Interface edits in a minibinder against a DUF3291 protein

The binder covers a largely helical surface on a DUF3291 domain-containing protein from Bacteroidota, where aromatic and aliphatic side chains lie beside basic ones. It is a three-helix minibinder of 67 residues. All structures and binding outcomes here are computed predictions, untested by experiment.

Target sequence: MLIVATELHVRNFWKFIPFVKYSTRSTKQAKQAEGCLHVWVGNKGWRIGYTLTAWKDKASMQHYRNTGPHKVAMQQIANLSKQYKTLVWEAEQLPDWKEAKAKLDEIAFKQLK

Starting binder: SKEIREKLNKAIALLKRVKSGESEDPEADADEAIGLLMEIFHELFKEGDSELLEKVFDTVEKKVLNN

Predicted structure:
């Protein structure tokens, strides 16, 4: 299965509402998406959003990313966040969030201007 | 529901006071408003009421963020 983990830092306090709006729409899309095996969403206050998704294959994940609400969310990502990072890897079992977070902690954030 | 509406109205009022500079403690008012909004979002997402969720987002954006 293909695992996708994301950590996103909200740009500022006033972006919190639109961030939750786009995140909620993307989560609903993922739960209904063909090939989606798992959806988990977490947060730390208003400042940080976390996601963990699992997909049967890369094609299913890419279709989710490139269509519907998630595509719209990506078009807004510079407006909503100051930095984020995403890691994609293959696994035979669904990792828990602690494992995924440890992997995310090893990579650098993409800064958004 | 009446409870969700009351929470939303209170959160919006707090956020308006923060944004206008009328709040005596902007950090405390902002924290309280976030707490209320998170309760609303959690309940509506759990219930699967996407239509009401969208109305809540629209209301906050129009009344607070787009003024």
């Amino acid at each position: 299965m293909l695992i996708v983990a994301t950590e996103l830092h909200v740009r500022n306090f006033w972006k919190f509402i639109p961030f939750v709006k786009y995140s909620t729409r993307s989560t609903k899309q993922a739960k209904q998406a063909e090939g989606c095996l798992h959806v988990w969403v977490g947060n730390k206050g208003w400042r940080i959003g976390y996601t963990l998704t699992a997909w049967k294959d890369k094609a299913s994940m890419q279709h989710y990313r490139n269509t519907g609400p998630h595509k719209v969310a990506m078009q807004q990502i510079a407006n909503l966040s100051k930095q984020y990072k995403t890691l994609v890897w293959e696994a035979e079992q669904l990792p828990d969030w602690k494992e995924a977070k440890a992997k995310l902690d090893e990579i650098a954030f993409k800064q958004l201007k | 529901s009446k409870e969700i509406r009351e929470k939303l109205n209170k959160a919006i009022a707090l956020l308006k006071r923060v944004k206008s500079g009328e709040s005596e403690d902007p950090e405390a008012d902002a924290d309280e408003a976030i707490g209320l909004l998170m309760e609303i979002f959690h309940e509506l997402f759990k219930e699967g009421d996407s239509e009401l969720l969208e109305k809540v987002f629209d209301t906050v954006e129009k009344k607070v963020l787009n003024n």

Each mutant is built on and compared with the working design, the best so far, which is initially the starting binder.

The first mutant is F41T+E54K+E61D. Binder Phe41, in helix 2, rests on target Ile17 and Val20, while Glu54 and Glu61, in helix 3, form salt bridges with target Arg25 and Lys21 respectively. Our model estimates that the combination greatly diminishes binding. No reliable pose emerges. Lost aromatic packing and a lysine facing an arginine are plausible causes, but cannot be separated.

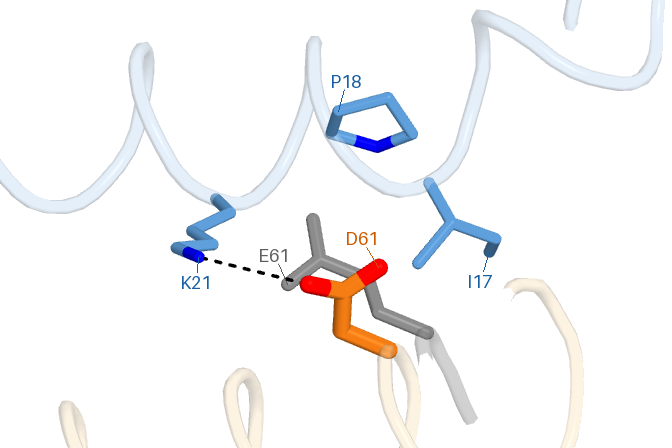
E61D near target Ile17, Pro18 and Lys21, with the old side chain gray, the new one orange and target residues blue. Each close-up shows one of several predicted models, with close polar atoms joined by dashes; the text follows the consensus of the predictions, so the two can differ.

M38R replaces a helix 2 methionine that lies against target Phe16. With this edit, the binder is predicted to bind worse. Its placement becomes uncertain, perhaps because a charged group suits this aromatic neighborhood less than a flexible, nonpolar methionine does.

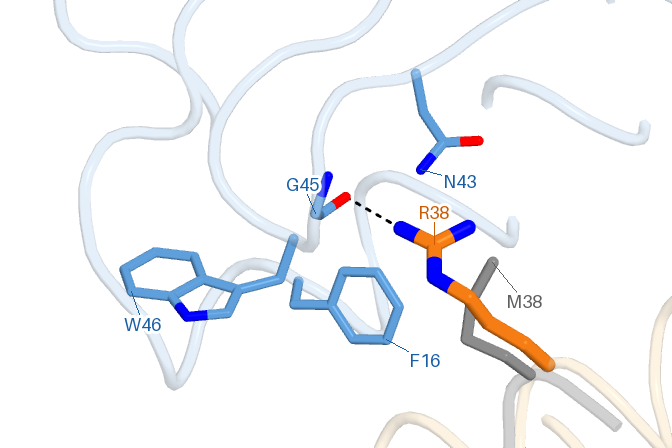
M38R with target Phe16, Asn43, Gly45 and Trp46.

K19V+L53R changes binder Lys19, which leans on target Trp14 from helix 1, and Leu53, which grazes target Thr24 from helix 3. Predicted affinity comes out far behind the working design, with no trustworthy pose. Valine lacks lysine's reach, and arginine adds positive charge near a basic surface, so either could be responsible.

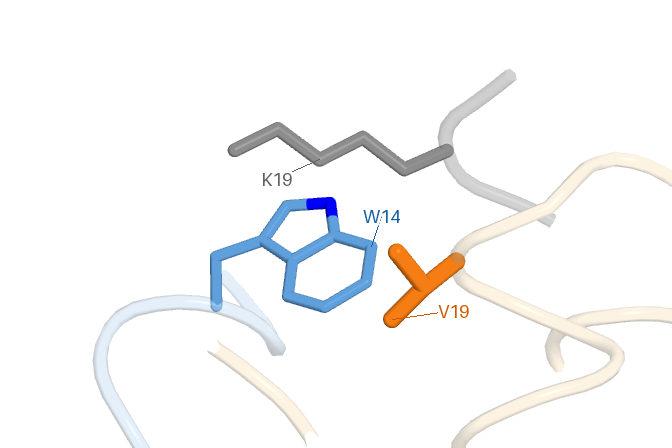
K19V beside target Trp14.

I34T+E54D+L65A shrinks three binder residues: Ile34 in helix 2, touching target Phe13 and Phe16; Glu54, paired with target Arg25; and Leu65 in helix 3, covering target Trp14 and Ile17. The model estimates little change in binding, and the edits are not kept. Thr34 meets target Phe16, Gly45 and Trp46, Asp54 retains the salt bridge, and Ala65 has no steady contact. Binder Phe41 trades target Ile17 for Val41, while Met38 gains target Asn43 and Ser50 settles against target Lys28. Gains may offset losses.

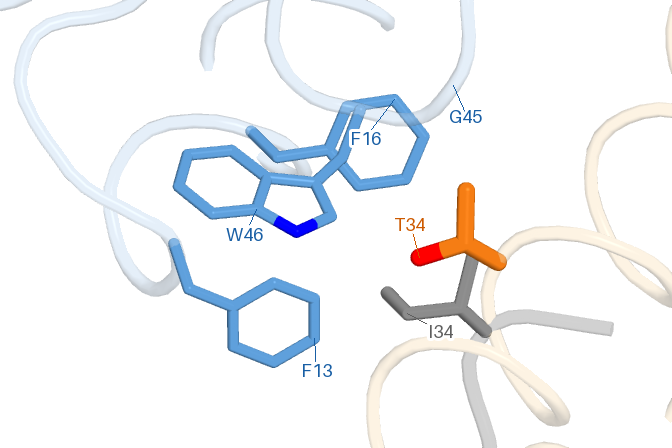
I34T with target Phe13, Phe16, Gly45 and Trp46.

L65I alone reshapes the leucine over target Trp14 and Ile17. This binder is expected to bind about equally well, and Leu65 stays. Ile65 holds only target Ile17, suggesting that contact with Trp14 from this position is dispensable.

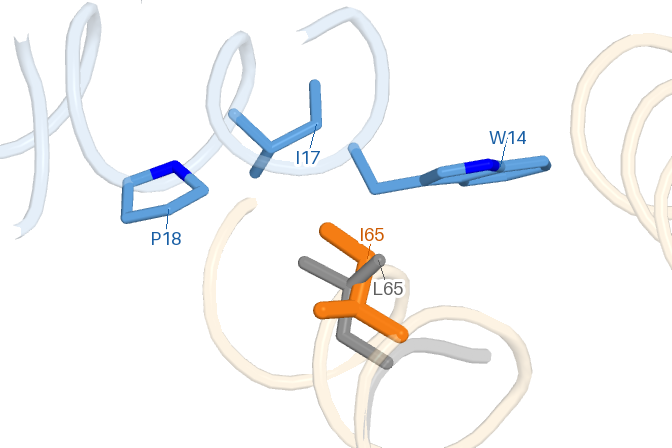
L65I near target Trp14, Ile17 and Pro18.

K19E+S50K+E54M alters the lysine on target Trp14, a helix 3 serine hydrogen bonded to target Lys28, and the glutamate paired with target Arg25. Computed affinity falls far behind, and the binder cannot be placed with confidence. Removing an acid and adding a lysine opposite basic residues probably hurts, though K19E may contribute too.

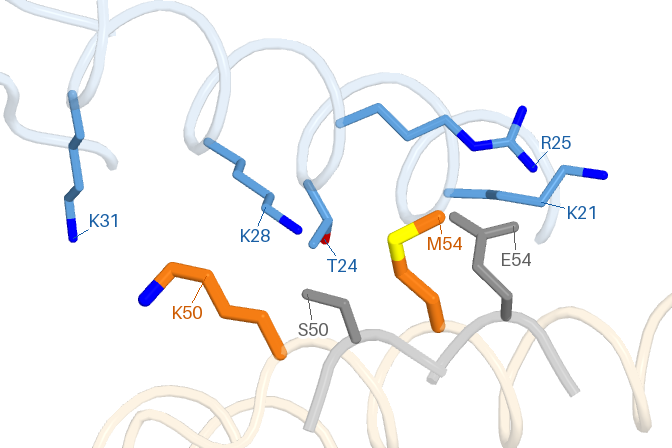
E54M and S50K with target Lys21, Thr24, Arg25, Lys28 and Lys31.

F41I+S50K+E61S replaces the ring on target Ile17 and Val20, along with the binder's partners for target Lys28 and Lys21. Our model estimates a large loss of binding and offers no dependable pose. Reduced hydrophobic bulk, charge repulsion and a missing salt bridge are all candidate explanations.

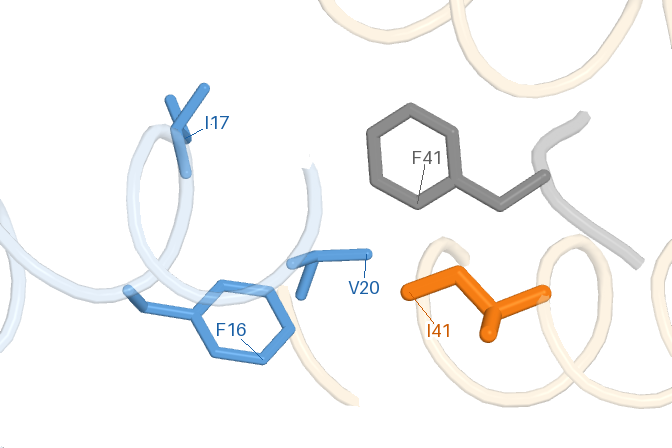
F41I with target Phe16, Ile17 and Val20.

I34F+M38F+S50E puts rings at binder Ile34 and Met38, which together cover target Phe13 and Phe16, and an acid at Ser50, opposite target Lys28. With these edits, binding is predicted to be worse. The complex is too uncertain to read. Glutamate should suit a neighboring lysine, so crowding by the rings is a reasonable but unproven guess.

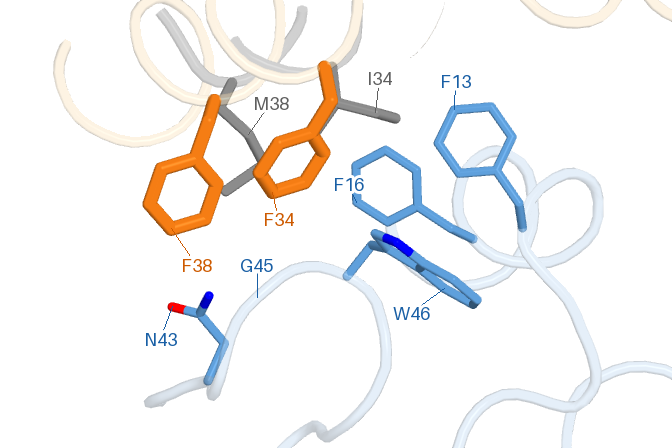
I34F and M38F with target Phe13, Phe16, Asn43, Gly45 and Trp46.

L65F enlarges the leucine lying on target Trp14 and Ile17. Modelled affinity comes out behind the working design, without a convincing pose. Since isoleucine is tolerated here, as is alanine alongside other edits, the ring may simply be too bulky.

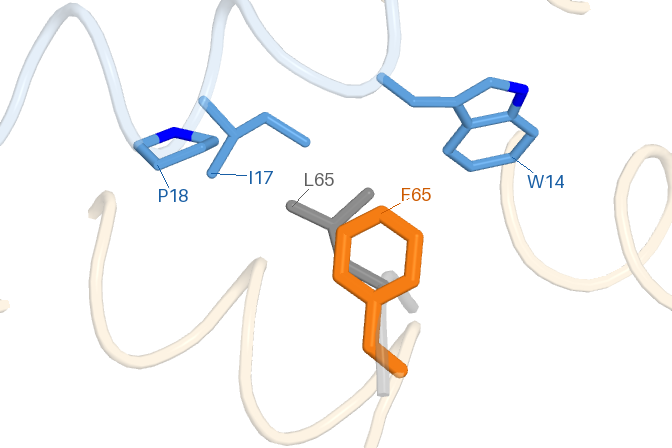
L65F near target Trp14, Ile17 and Pro18.

A30G removes the methyl group with which binder Ala30, in helix 2, touches target Phe13. The model estimates that this greatly boosts binding, and the mutant becomes the working design. Gly30 only brushes Phe13, while binder Leu15 in helix 1 gains contact with target Trp14. Glycine usually destabilizes helices, but here the freed space may let the target's aromatic residues seat better.

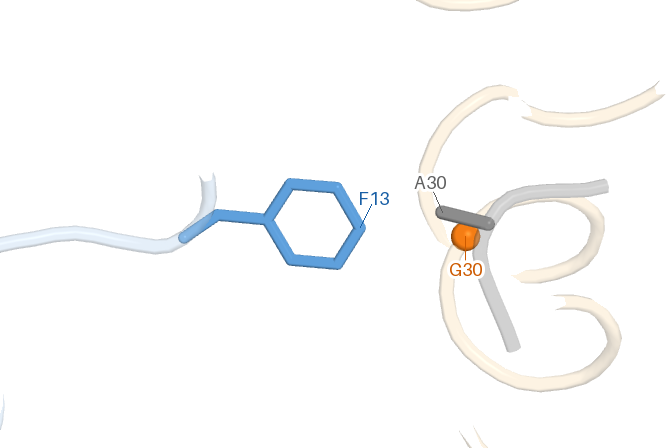
A30G beside target Phe13.

F45R+V64I changes binder Phe45 in helix 2, now resting on target Thr24, Thr27 and Lys31, and Val64 in helix 3, which skims target Trp14. This binder is predicted to bind better, and both edits enter the working design. The pose shifts: Arg45 lies against Val41 and hydrogen bonds to Asn43 on a target strand, and Ile64 presses on Trp14. Binder Leu37 gains target Phe13, and Met38 gains target Gly45 and Trp46, while helix 1 gives up contacts with target Phe13 and Trp14. Arginine's length and polar tip may suit the strand, although this mutant alone cannot assign the credit.

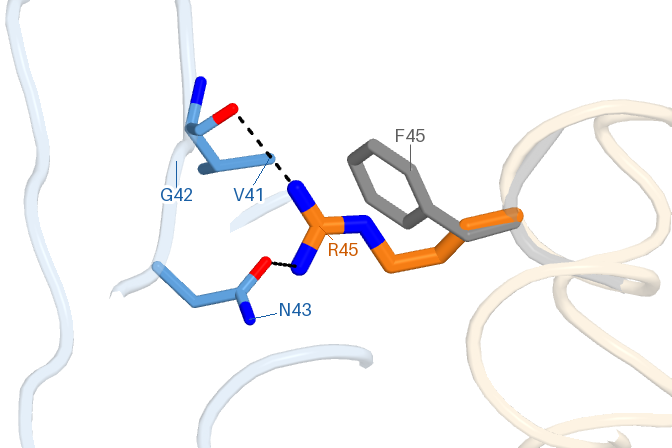
F45R with target Val41, Gly42 and Asn43, the old binder laid onto the new pose.

D31E+E39Q+I64V changes two helix 2 residues that lack steady target contact and returns Ile64, on target Trp14, to valine. Predicted affinity comes out ahead, and all three edits carry forward. Glu31 and Gln39 also make no lasting contact, and Val64 scarcely reaches Trp14. The contacts do not explain the gain.

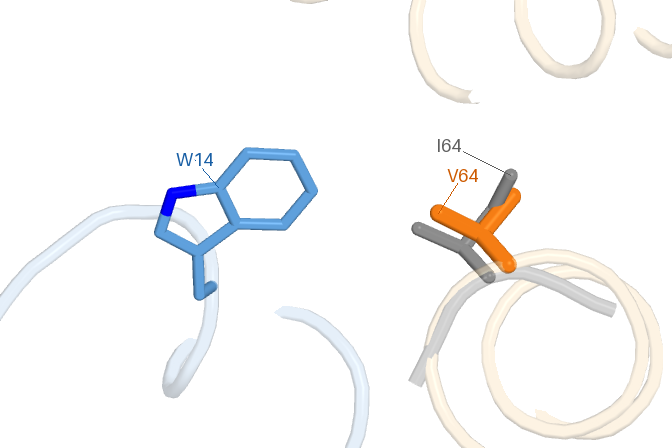
I64V beside target Trp14.

L53I moves the branch point of binder Leu53, which now sits on target Val20. Our model estimates that binding drops sharply, so leucine stays. Ile53 touches target Thr24 instead. Binder Leu37 trades target Phe13 for Ile17, and Phe41 loses target Phe16 and Asn43. Branching close to the backbone may disturb the fit more than new contacts can repay, even with a salt bridge from binder Asp58 to target Lys21.

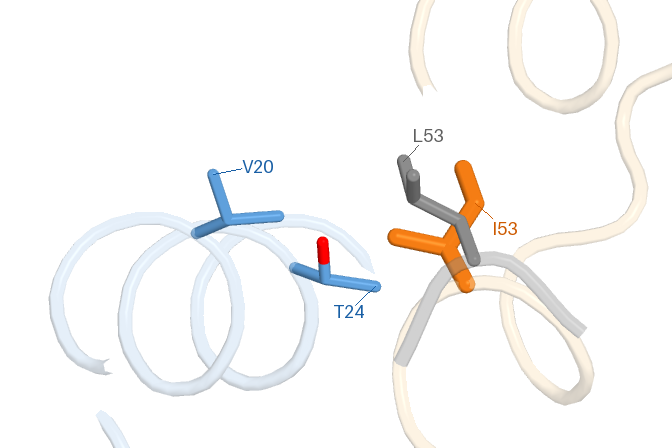
L53I with target Val20 and Thr24.

M38R recurs, with binder Met38 now touching target Phe16, Gly45 and Trp46. The edited binder is expected to bind far worse and is set aside. Arg38 reaches the same residues, but binder Leu37 loses target Phe13 and Phe41 loses target Phe16 and Asn43, while binder Leu15 and Ile34 gain contacts. The likely cost is again a charge lodged in a mostly nonpolar site.

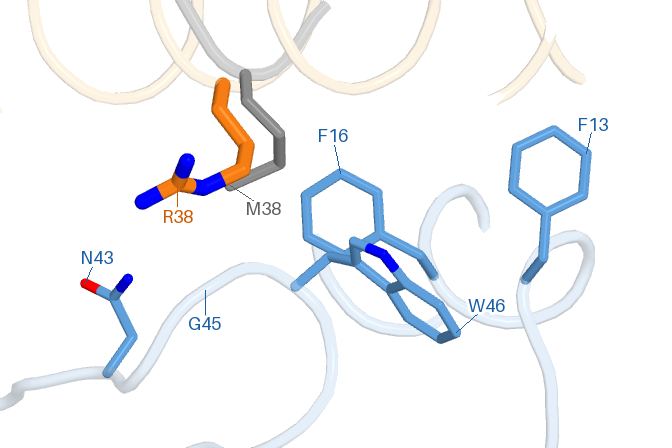
M38R with target Phe13, Phe16, Asn43, Gly45 and Trp46.

E61G strips the side chain from binder Glu61, which touches target Pro18 and pairs with target Lys21. Computed affinity comes out roughly even, and the working design keeps Glu61. Gly61 merely grazes target Ile17. The salt bridge apparently adds little, as is common where water competes for the charges.

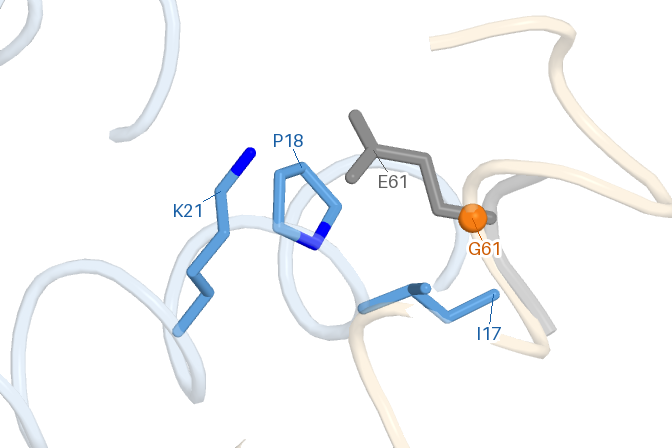
E61G near target Ile17, Pro18 and Lys21.

R45F restores phenylalanine in place of binder Arg45, which now lies along target Val41 and hydrogen bonds to its backbone. The model estimates that this diminishes binding, so arginine remains. Phe45 returns to target Thr24 and helix 1 regains contacts, but binder Leu37, Phe41 and Leu53 lose target Phe13, Asn43 and Val20 respectively. This single reversal supports a contribution from Arg45 itself, probably through a hydrogen bond that phenylalanine cannot make.

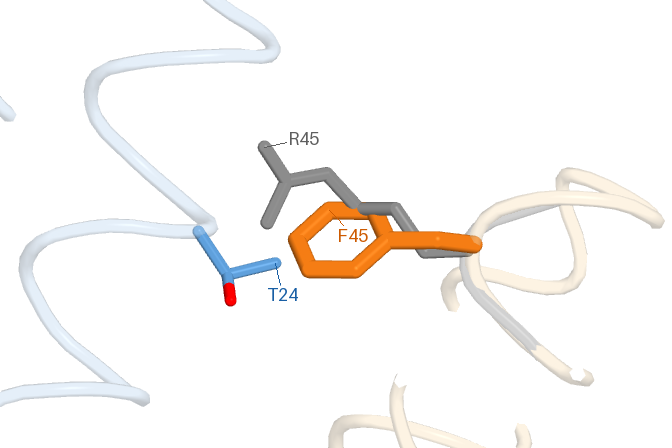
R45F beside target Thr24, the old binder laid onto the new pose.

The best design overall is A30G+D31E+E39Q+F45R. It has a confidently modelled interface and is predicted to bind far better than the start.

Final binder: SKEIREKLNKAIALLKRVKSGESEDPEADGEEAIGLLMQIFHELRKEGDSELLEKVFDTVEKKVLNN

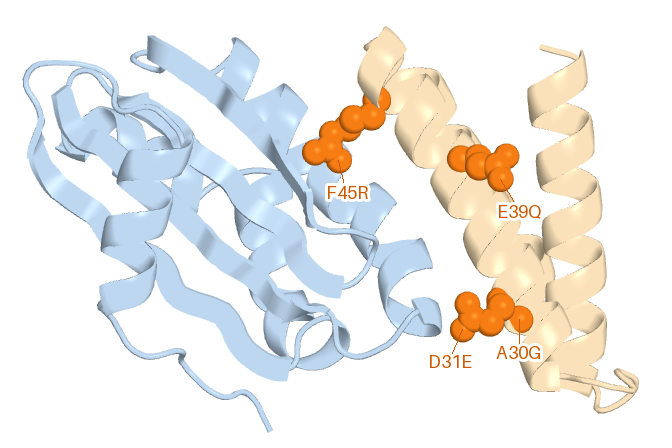
The final complex, with the target pale blue, the binder pale orange and side chains that differ from the start as orange spheres.

The predictions favor a hydrophobic binder face over the target's nonpolar helical patch. Binder Leu15, Val18 and Leu65 cover target Trp14; Ile34 and Leu37 cover target Phe13; and Phe41, Leu53, Phe57 and Val60 share target Phe16, Ile17 and Val20. Several of these roles rest on modelled contacts alone. Single edits favor glycine at binder position 30, flexible methionine at 38, leucine at 53, and arginine at 45 to reach the target strand. An acid at 54 complements target Arg25, whereas Glu61 appears dispensable and position 65 accepts isoleucine.

The predictions disfavor arginine at binder position 38, isoleucine at 53 and phenylalanine at 65. Shrinking Phe41, placing rings at both 34 and 38, or adding positive charge at 50, 53 or 54 also looks best avoided, though that evidence comes only from combined edits.